The target was a phospholipase A2 from Sauria, with this sequence: MNSLLAFAVLIAWALSPAHGSLWDLQKMITKVTGKNALLHYSFYGCYCGFGGRGQPKDATDRCCQLHDACYNSLLRHHCNASVQSYRYDWSSSSPSCRKGSWCSQLSCECDRSLALCLKRSIGSYRRRLQFYPKHWCR

The starting design was a 68-residue minibinder: SNMSPKEKKLLAKYEKELPYFNLLIAQLEEKKAKNGSPDVLDQLEMAKKSKGYAKIDYLRKLEAIRNQ

Structure prediction before any mutation:
Amino acid sequence: MNSLLAFAVLIAWALSPAHGSLWDLQKMITKVTGKNALLHYSFYGCYCGFGGRGQPKDATDRCCQLHDACYNSLLRHHCNASVQSYRYDWSSSSPSCRKGSWCSQLSCECDRSLALCLKRSIGSYRRRLQFYPKHWCR
Amino acid sequence: SNMSPKEKKLLAKYEKELPYFNLLIAQLEEKKAKNGSPDVLDQLEMAKKSKGYAKIDYLRKLEAIRNQ
């Protein structure tokens, strides 16, 4: 891989606004948990963020495992939740998904379930898992 | 390119993850410039190390594919 080209591409991506439902998910988790989602949940355990294999490490990691399964279920039915935009209302510290297409509504429900699960599990969050190398997962 | 389908799939996985590391590191560098608390410095160090581990893991898996 050309290091200068890879660096330029990554800088351009980092300066661009995020698009699609992953941006929506990041904002929802941050608002529900009060924690910066990119910092706290993008590299956590074996299932939070990218990829997933092996035994989930704890309750927080199990939330992410279930979310991965939620997205995979939608993908099997031709709904790519990772790029699906949706809308939700915010009241009483809880998101409420608006009606929309089947895919947008269910993508929002996957994300809502994750955000609430992470909030319920926040008391057992472990810093040593915050930047867990995925190749350690079995 | 001259990459096999397996190599393209592996690269695509790595390329999806890499921008998140870079975005996080950029945010932490900005926080450090404003207020370099010990917690911010530790998180920045760990994010940089984790980015390095992801690159090494990609290269190891790539080598394994090419040795098949």

The binder met the site with two helices. The first laid Y20, F21, L23, L24 and L28 against a hydrophobic surface that included target L38, L39, F43 and F50. The second covered target F131 and P133, while its D39 formed a salt bridge with target R127. All structures and binding effects described here were computed rather than measured. Each trial edited the best design so far and was compared with it.

Trial 1, L to F at position 18, seemed to diminish predicted affinity. Binder L18, in the first helix, had no steady contact with the target, and the variant could not be placed on the site reliably. The contacts did not explain the result.

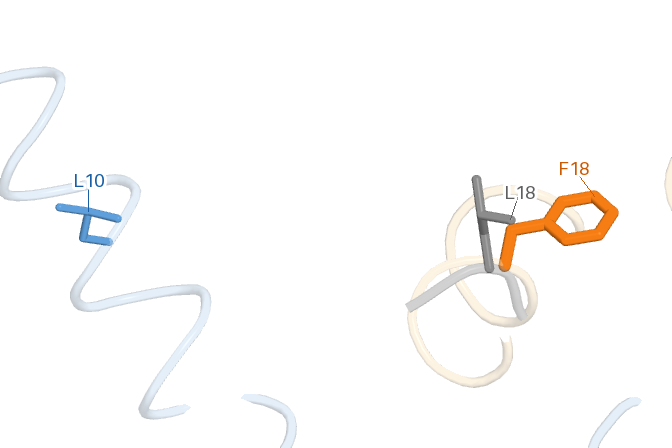
L to F at position 18, with the old side chain in gray, the new one in orange and target L10 in blue. Each close-up shows one of several predicted models, with close polar atoms joined by dashes; the description keeps to bonds found in a majority of the models.

In trial 2, Y to V at position 58 was a strongly affinity-reducing change in the modelled complex. Binder Y58 made no consistent target contact, yet the variant had no dependable pose. Replacing a large ring with a small, branched side chain may have undermined the second helix or its packing.

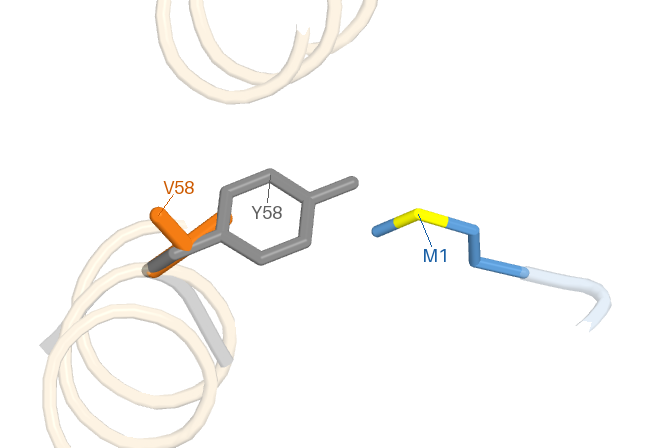
Y to V at position 58, overlaid on the earlier pose, with target M1.

Trial 3, D to W at position 39, was classed as sharply reducing predicted affinity. Binder D39 had paired with target R127, and with tryptophan no convincing complex emerged. A bulky, neutral ring cannot form that salt bridge, so either lost charge or added size could have been responsible.

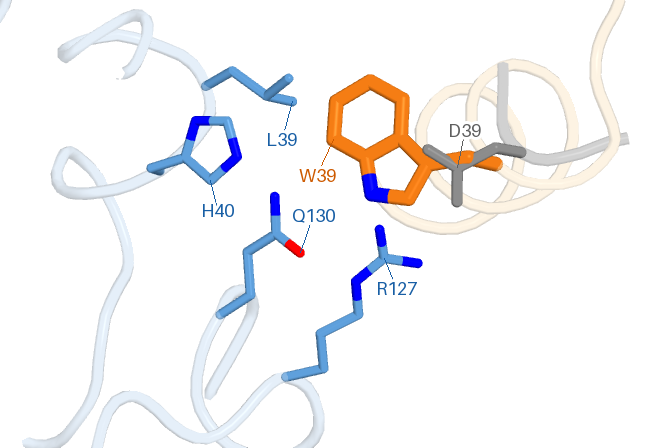
D to W at position 39, overlaid on the earlier pose, with target L39, H40, R127 and Q130.

With K to L at position 16 and M to R at position 46 in trial 4, the complex was predicted to form more readily. Binder K16 had only grazed target F50, and L16 grazed target V9 and F50. Binder R46 kept methionine's packing on target F131 and added hydrogen bonds to target Q130 and the backbone of target R127, despite bringing two positive charges close.

Elsewhere, binder Q27 and Q43 gained hydrogen bonds to target N36 and Q130, respectively. This polar network plausibly helped, although neither edit was tested alone. Both were carried forward.

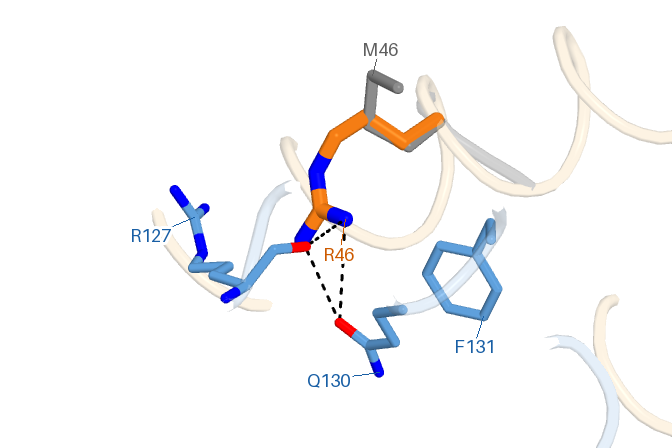
M to R at position 46, with the old binder overlaid on the new pose beside target R127, Q130 and F131.

The trial 5 variant, L to M at position 16 and F to L at position 21, behaved as a compromised binder in the predictions. Binder M16 packed against target F50, and L21 still met target F43. However, the pose shifted, and hydrogen bonds from binder Q43 and S50 to target Q130 and the F131 backbone disappeared. The first-helix edits may together have disturbed the second helix's fit.

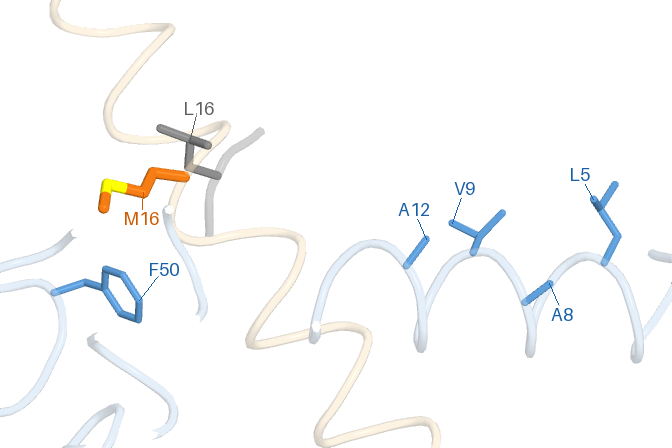
L to M at position 16, with target L5, A8, V9, A12 and F50.

Trial 6, Q to F at position 43 and Y to A at position 53, appeared to lower predicted affinity greatly. Binder Q43 had hydrogen-bonded to target Q130, while binder Y53 had rested on target P133, H135 and W136. No reliable pose remained. Phenylalanine cannot supply glutamine's hydrogen bond, but the two edits' effects could not be separated.

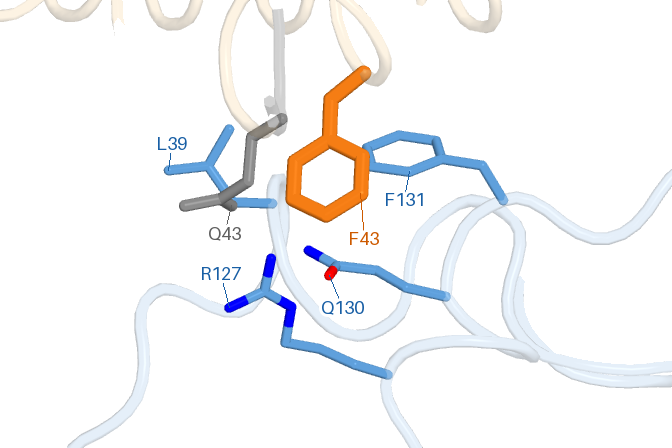
Q to F at position 43, with target L39, R127, Q130 and F131.

In trial 7, E to Y at position 17 was an affinity-reducing change in the computed complex. Binder E17 had lain against target F50, and tyrosine reached target G49 as well. The binder shifted, and its Q43 and R46 both lost their hydrogen bonds to target Q130, which perhaps outweighed the extra packing.

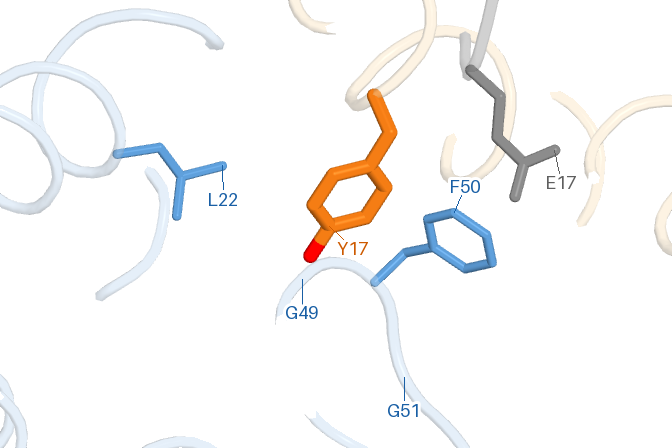
E to Y at position 17, with target L22, G49, F50 and G51.

Trial 8, P to A at position 19, was classed as enhancing predicted affinity. Binder P19 had no steady target contact by this stage, whereas A19 packed against target L10, and binder Y20 regained a contact with target L38. Alanine restores a backbone hydrogen-bond donor that proline lacks, so it may have steadied the first helix. This edit joined L16 and R46 in the best design so far.

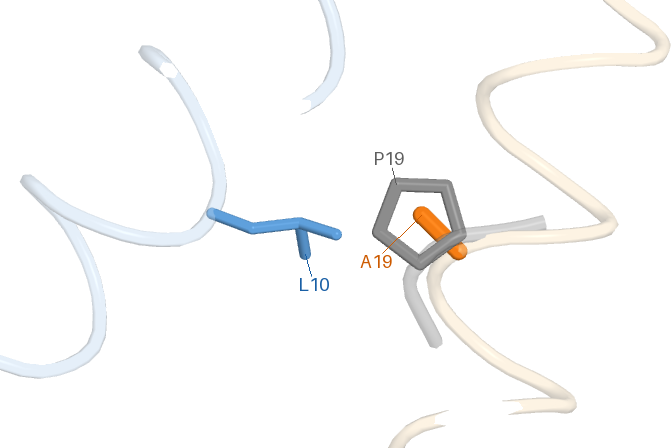
P to A at position 19, with the old binder overlaid on the new pose beside target L10.

With D to L at position 39 and R to V at position 46 in trial 9, the complex was expected to form far less readily. The old side chains had supplied a salt bridge and hydrogen bonds around target R127 and Q130, and the variant found no settled placement. Two hydrophobic replacements probably suited this polar patch poorly.

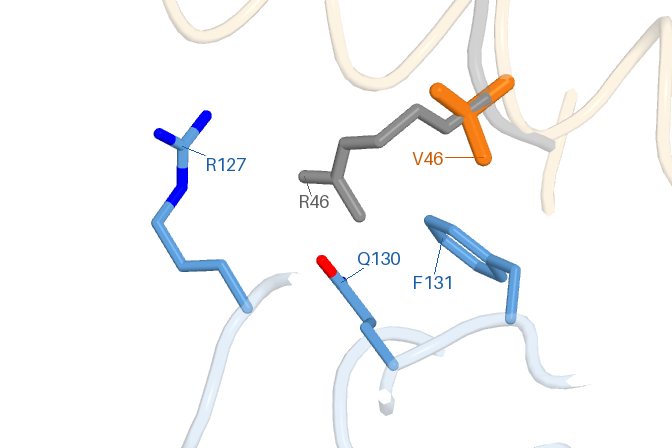
R to V at position 46, overlaid on the earlier pose, with target R127, Q130 and F131.

The trial 10 variant, R to H at position 46, was modelled as a much poorer binder. Histidine retained the packing on target F131 but lost arginine's hydrogen bonds to target Q130 and the R127 backbone. Binder Q27 and Q43 also lost their hydrogen bonds. This single edit suggested that arginine's reach and hydrogen-bonding tip mattered beyond simple packing.

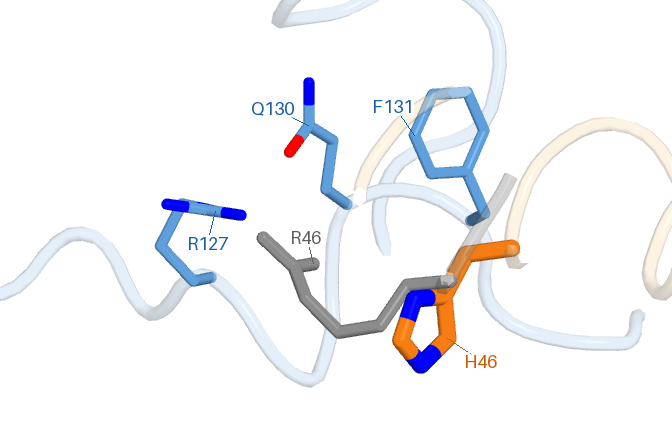
R to H at position 46, with target R127, Q130 and F131.

Trial 11, E to L at position 15 and F to N at position 21, seemed to cut predicted affinity severely. Binder E15 had merely brushed target M1, whereas F21 had packed against target F43. The variant's placement was uncertain. Putting a small polar amide opposite an aromatic ring was a plausible cause, though that edit was not isolated.

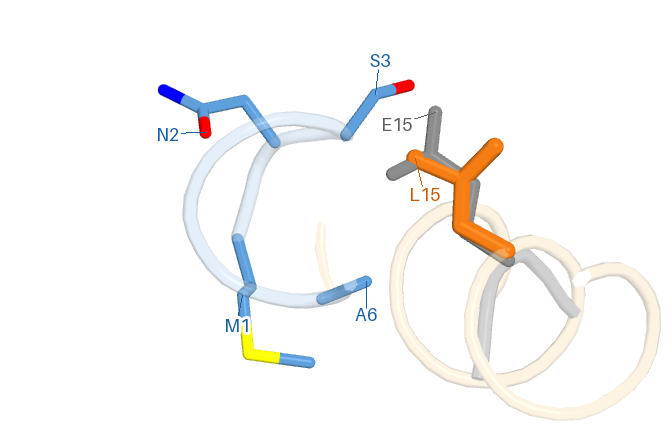
E to L at position 15, overlaid on the earlier pose, with target M1, N2, S3 and A6.

In trial 12, A to V at position 12 with D to N at position 42 was a strongly affinity-reducing combination in the modelled complex. Neither residue at binder position 12 made steady target contact. Binder D42 had formed a salt bridge with target R127, which the similarly sized but neutral N42 lost. That pointed to charge, although valine might also have disturbed the first helix.

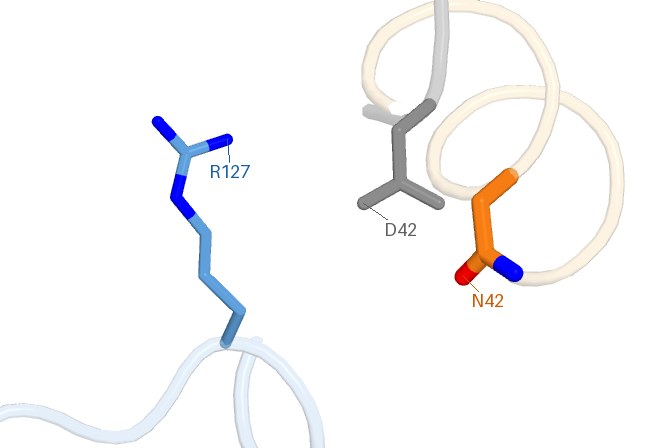
D to N at position 42, with target R127.

Trial 13, L to V at position 28, was classed as greatly reducing computed affinity. Leucine had packed against target L39, which the shorter valine scarcely reached. The salt bridge from binder D42 to target R127 also vanished, suggesting that side-chain length here helped seat both helices.

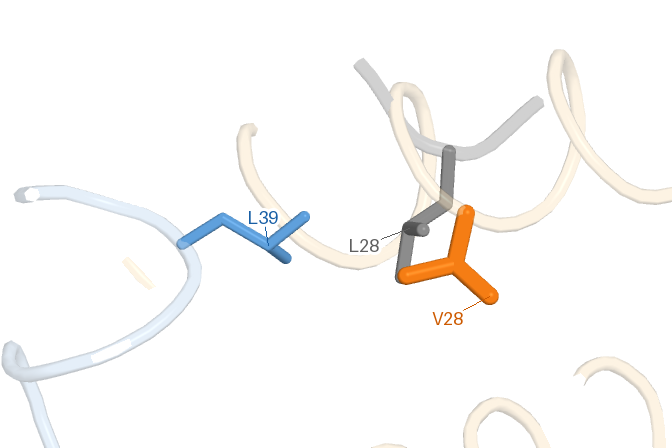
L to V at position 28, with target L39.

With E to G at position 15 and D to G at position 57 in trial 14, the complex was predicted to form less readily. Binder position 15 lost its faint contact with target M1, and position 57 kept only a light touch on target H135. Binder Y20 and L24 also left target L38. A flexible glycine in each helix may have loosened the binding face.

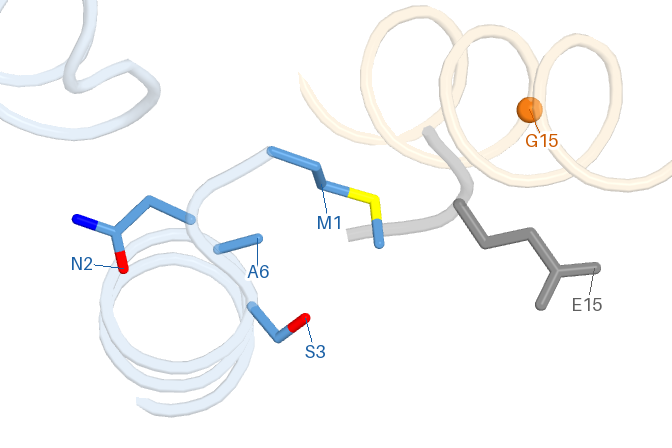
E to G at position 15, with target M1, N2, S3 and A6.

The trial 15 variant, S to W at position 50, behaved as a severely compromised binder in the predictions. Serine had packed against target F131 and hydrogen-bonded to its backbone. Tryptophan covered target F131 and P133 but gave up that bond, while binder E17 and L24 lost contact with target F43. The large ring probably fitted poorly where a small hydroxyl had sat.

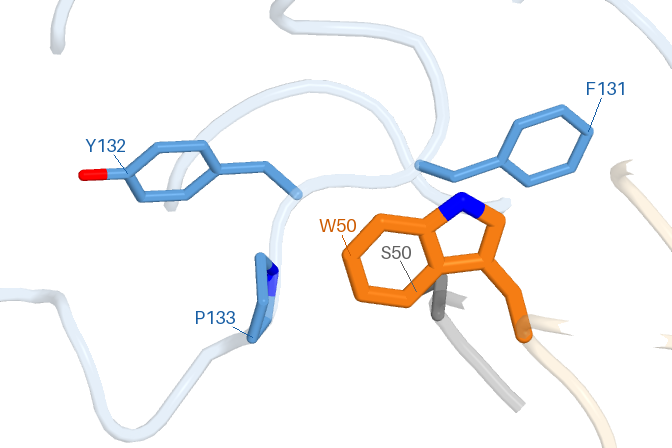
S to W at position 50, with target F131, Y132 and P133.

Trial 16, L to K at position 24, appeared to diminish predicted affinity steeply. Binder L24 had nestled among target L38, F43 and F131, and the lysine variant yielded no trustworthy pose. Burying a charge among those hydrophobic side chains was the likely cost.

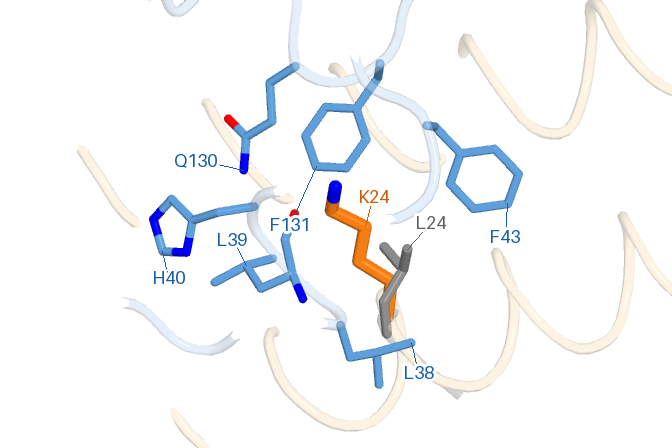
L to K at position 24, overlaid on the earlier pose, with target L38, L39, H40, F43, Q130 and F131.

In trial 17, D to W at position 39 with Y to T at position 53 was a strongly affinity-reducing change in the computed complex. The old residues had engaged target R127 and the patch around target P133, respectively, and the variant could not be positioned with confidence. Tryptophan at position 39 had already fared very poorly alone, so this said little about threonine.

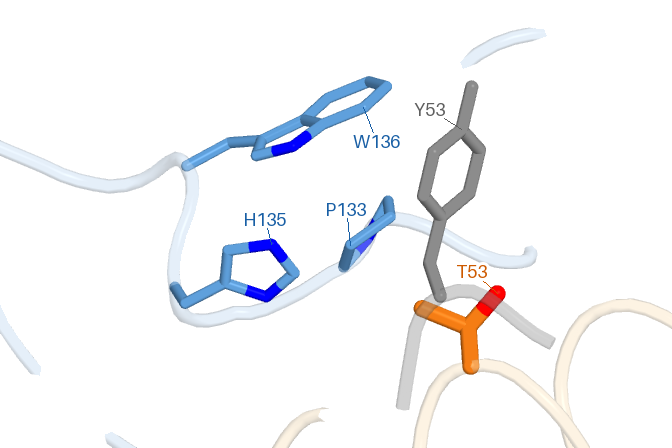
Y to T at position 53, with target P133, H135 and W136.

Trial 18, Y to P at position 53, was classed as enhancing predicted affinity. Proline kept the contact with target P133 but gave up target H135 and W136. Binder K13, Q43 and I56 gained packing on target F50, L39 and H135, respectively, while binder A19 left target L10 and Q27 lost its hydrogen bond. The compact ring may have allowed a better overall fit, despite proline's usual cost in a helix. The edit was kept.

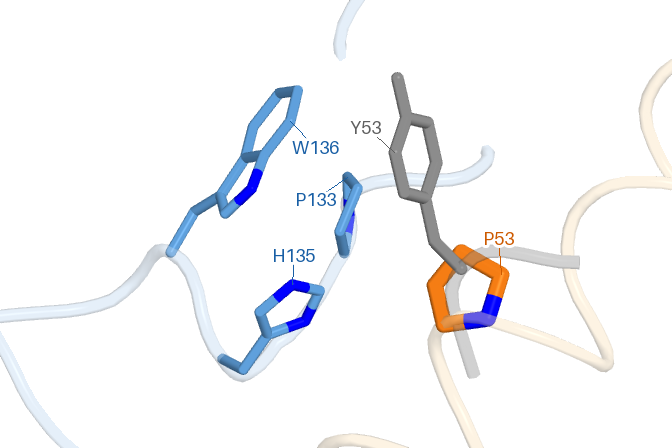
Y to P at position 53, with target P133, H135 and W136.

The best design overall carried L16, A19, R46 and P53, and was predicted to bind far better than the start, with a confidently modelled interface: SNMSPKEKKLLAKYELELAYFNLLIAQLEEKKAKNGSPDVLDQLERAKKSKGPAKIDYLRKLEAIRNQ

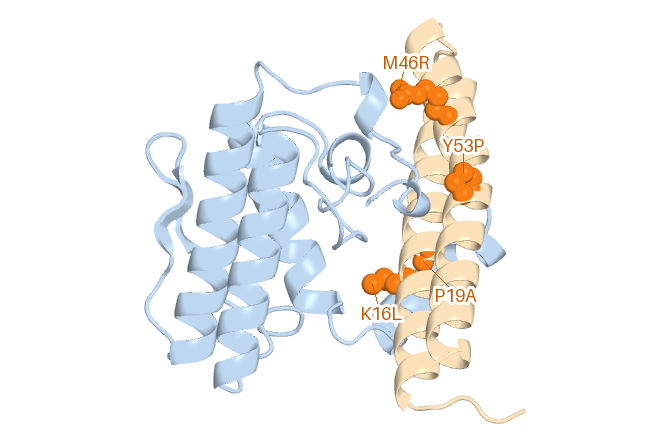
The final complex, with the target in pale blue, the binder in pale orange and side chains that differ from the start as orange spheres.

For this target, the predictions favored a hydrophobic first-helix face, with aromatic Y20 and F21 and leucines at positions 23, 24 and 28, toward target L38, L39, F43 and F50. Alanine was preferred to proline at binder position 19. On the second helix, they favored a long hydrogen-bond donor at position 46 for target Q130 and the R127 backbone, a small polar residue at 50, and proline over tyrosine at 53 against target P133. Acidic residues at binder positions 39 and 42 appeared to suit target R127, although only D42 held that salt bridge in the final model.

The predictions argued against a charge at binder position 24, shorter side chains at 28, 46 or 58, and added aromatic bulk at 17, 18, 39 or 50. They also disfavored extra packing that came at the expense of hydrogen bonds around target Q130 and F131.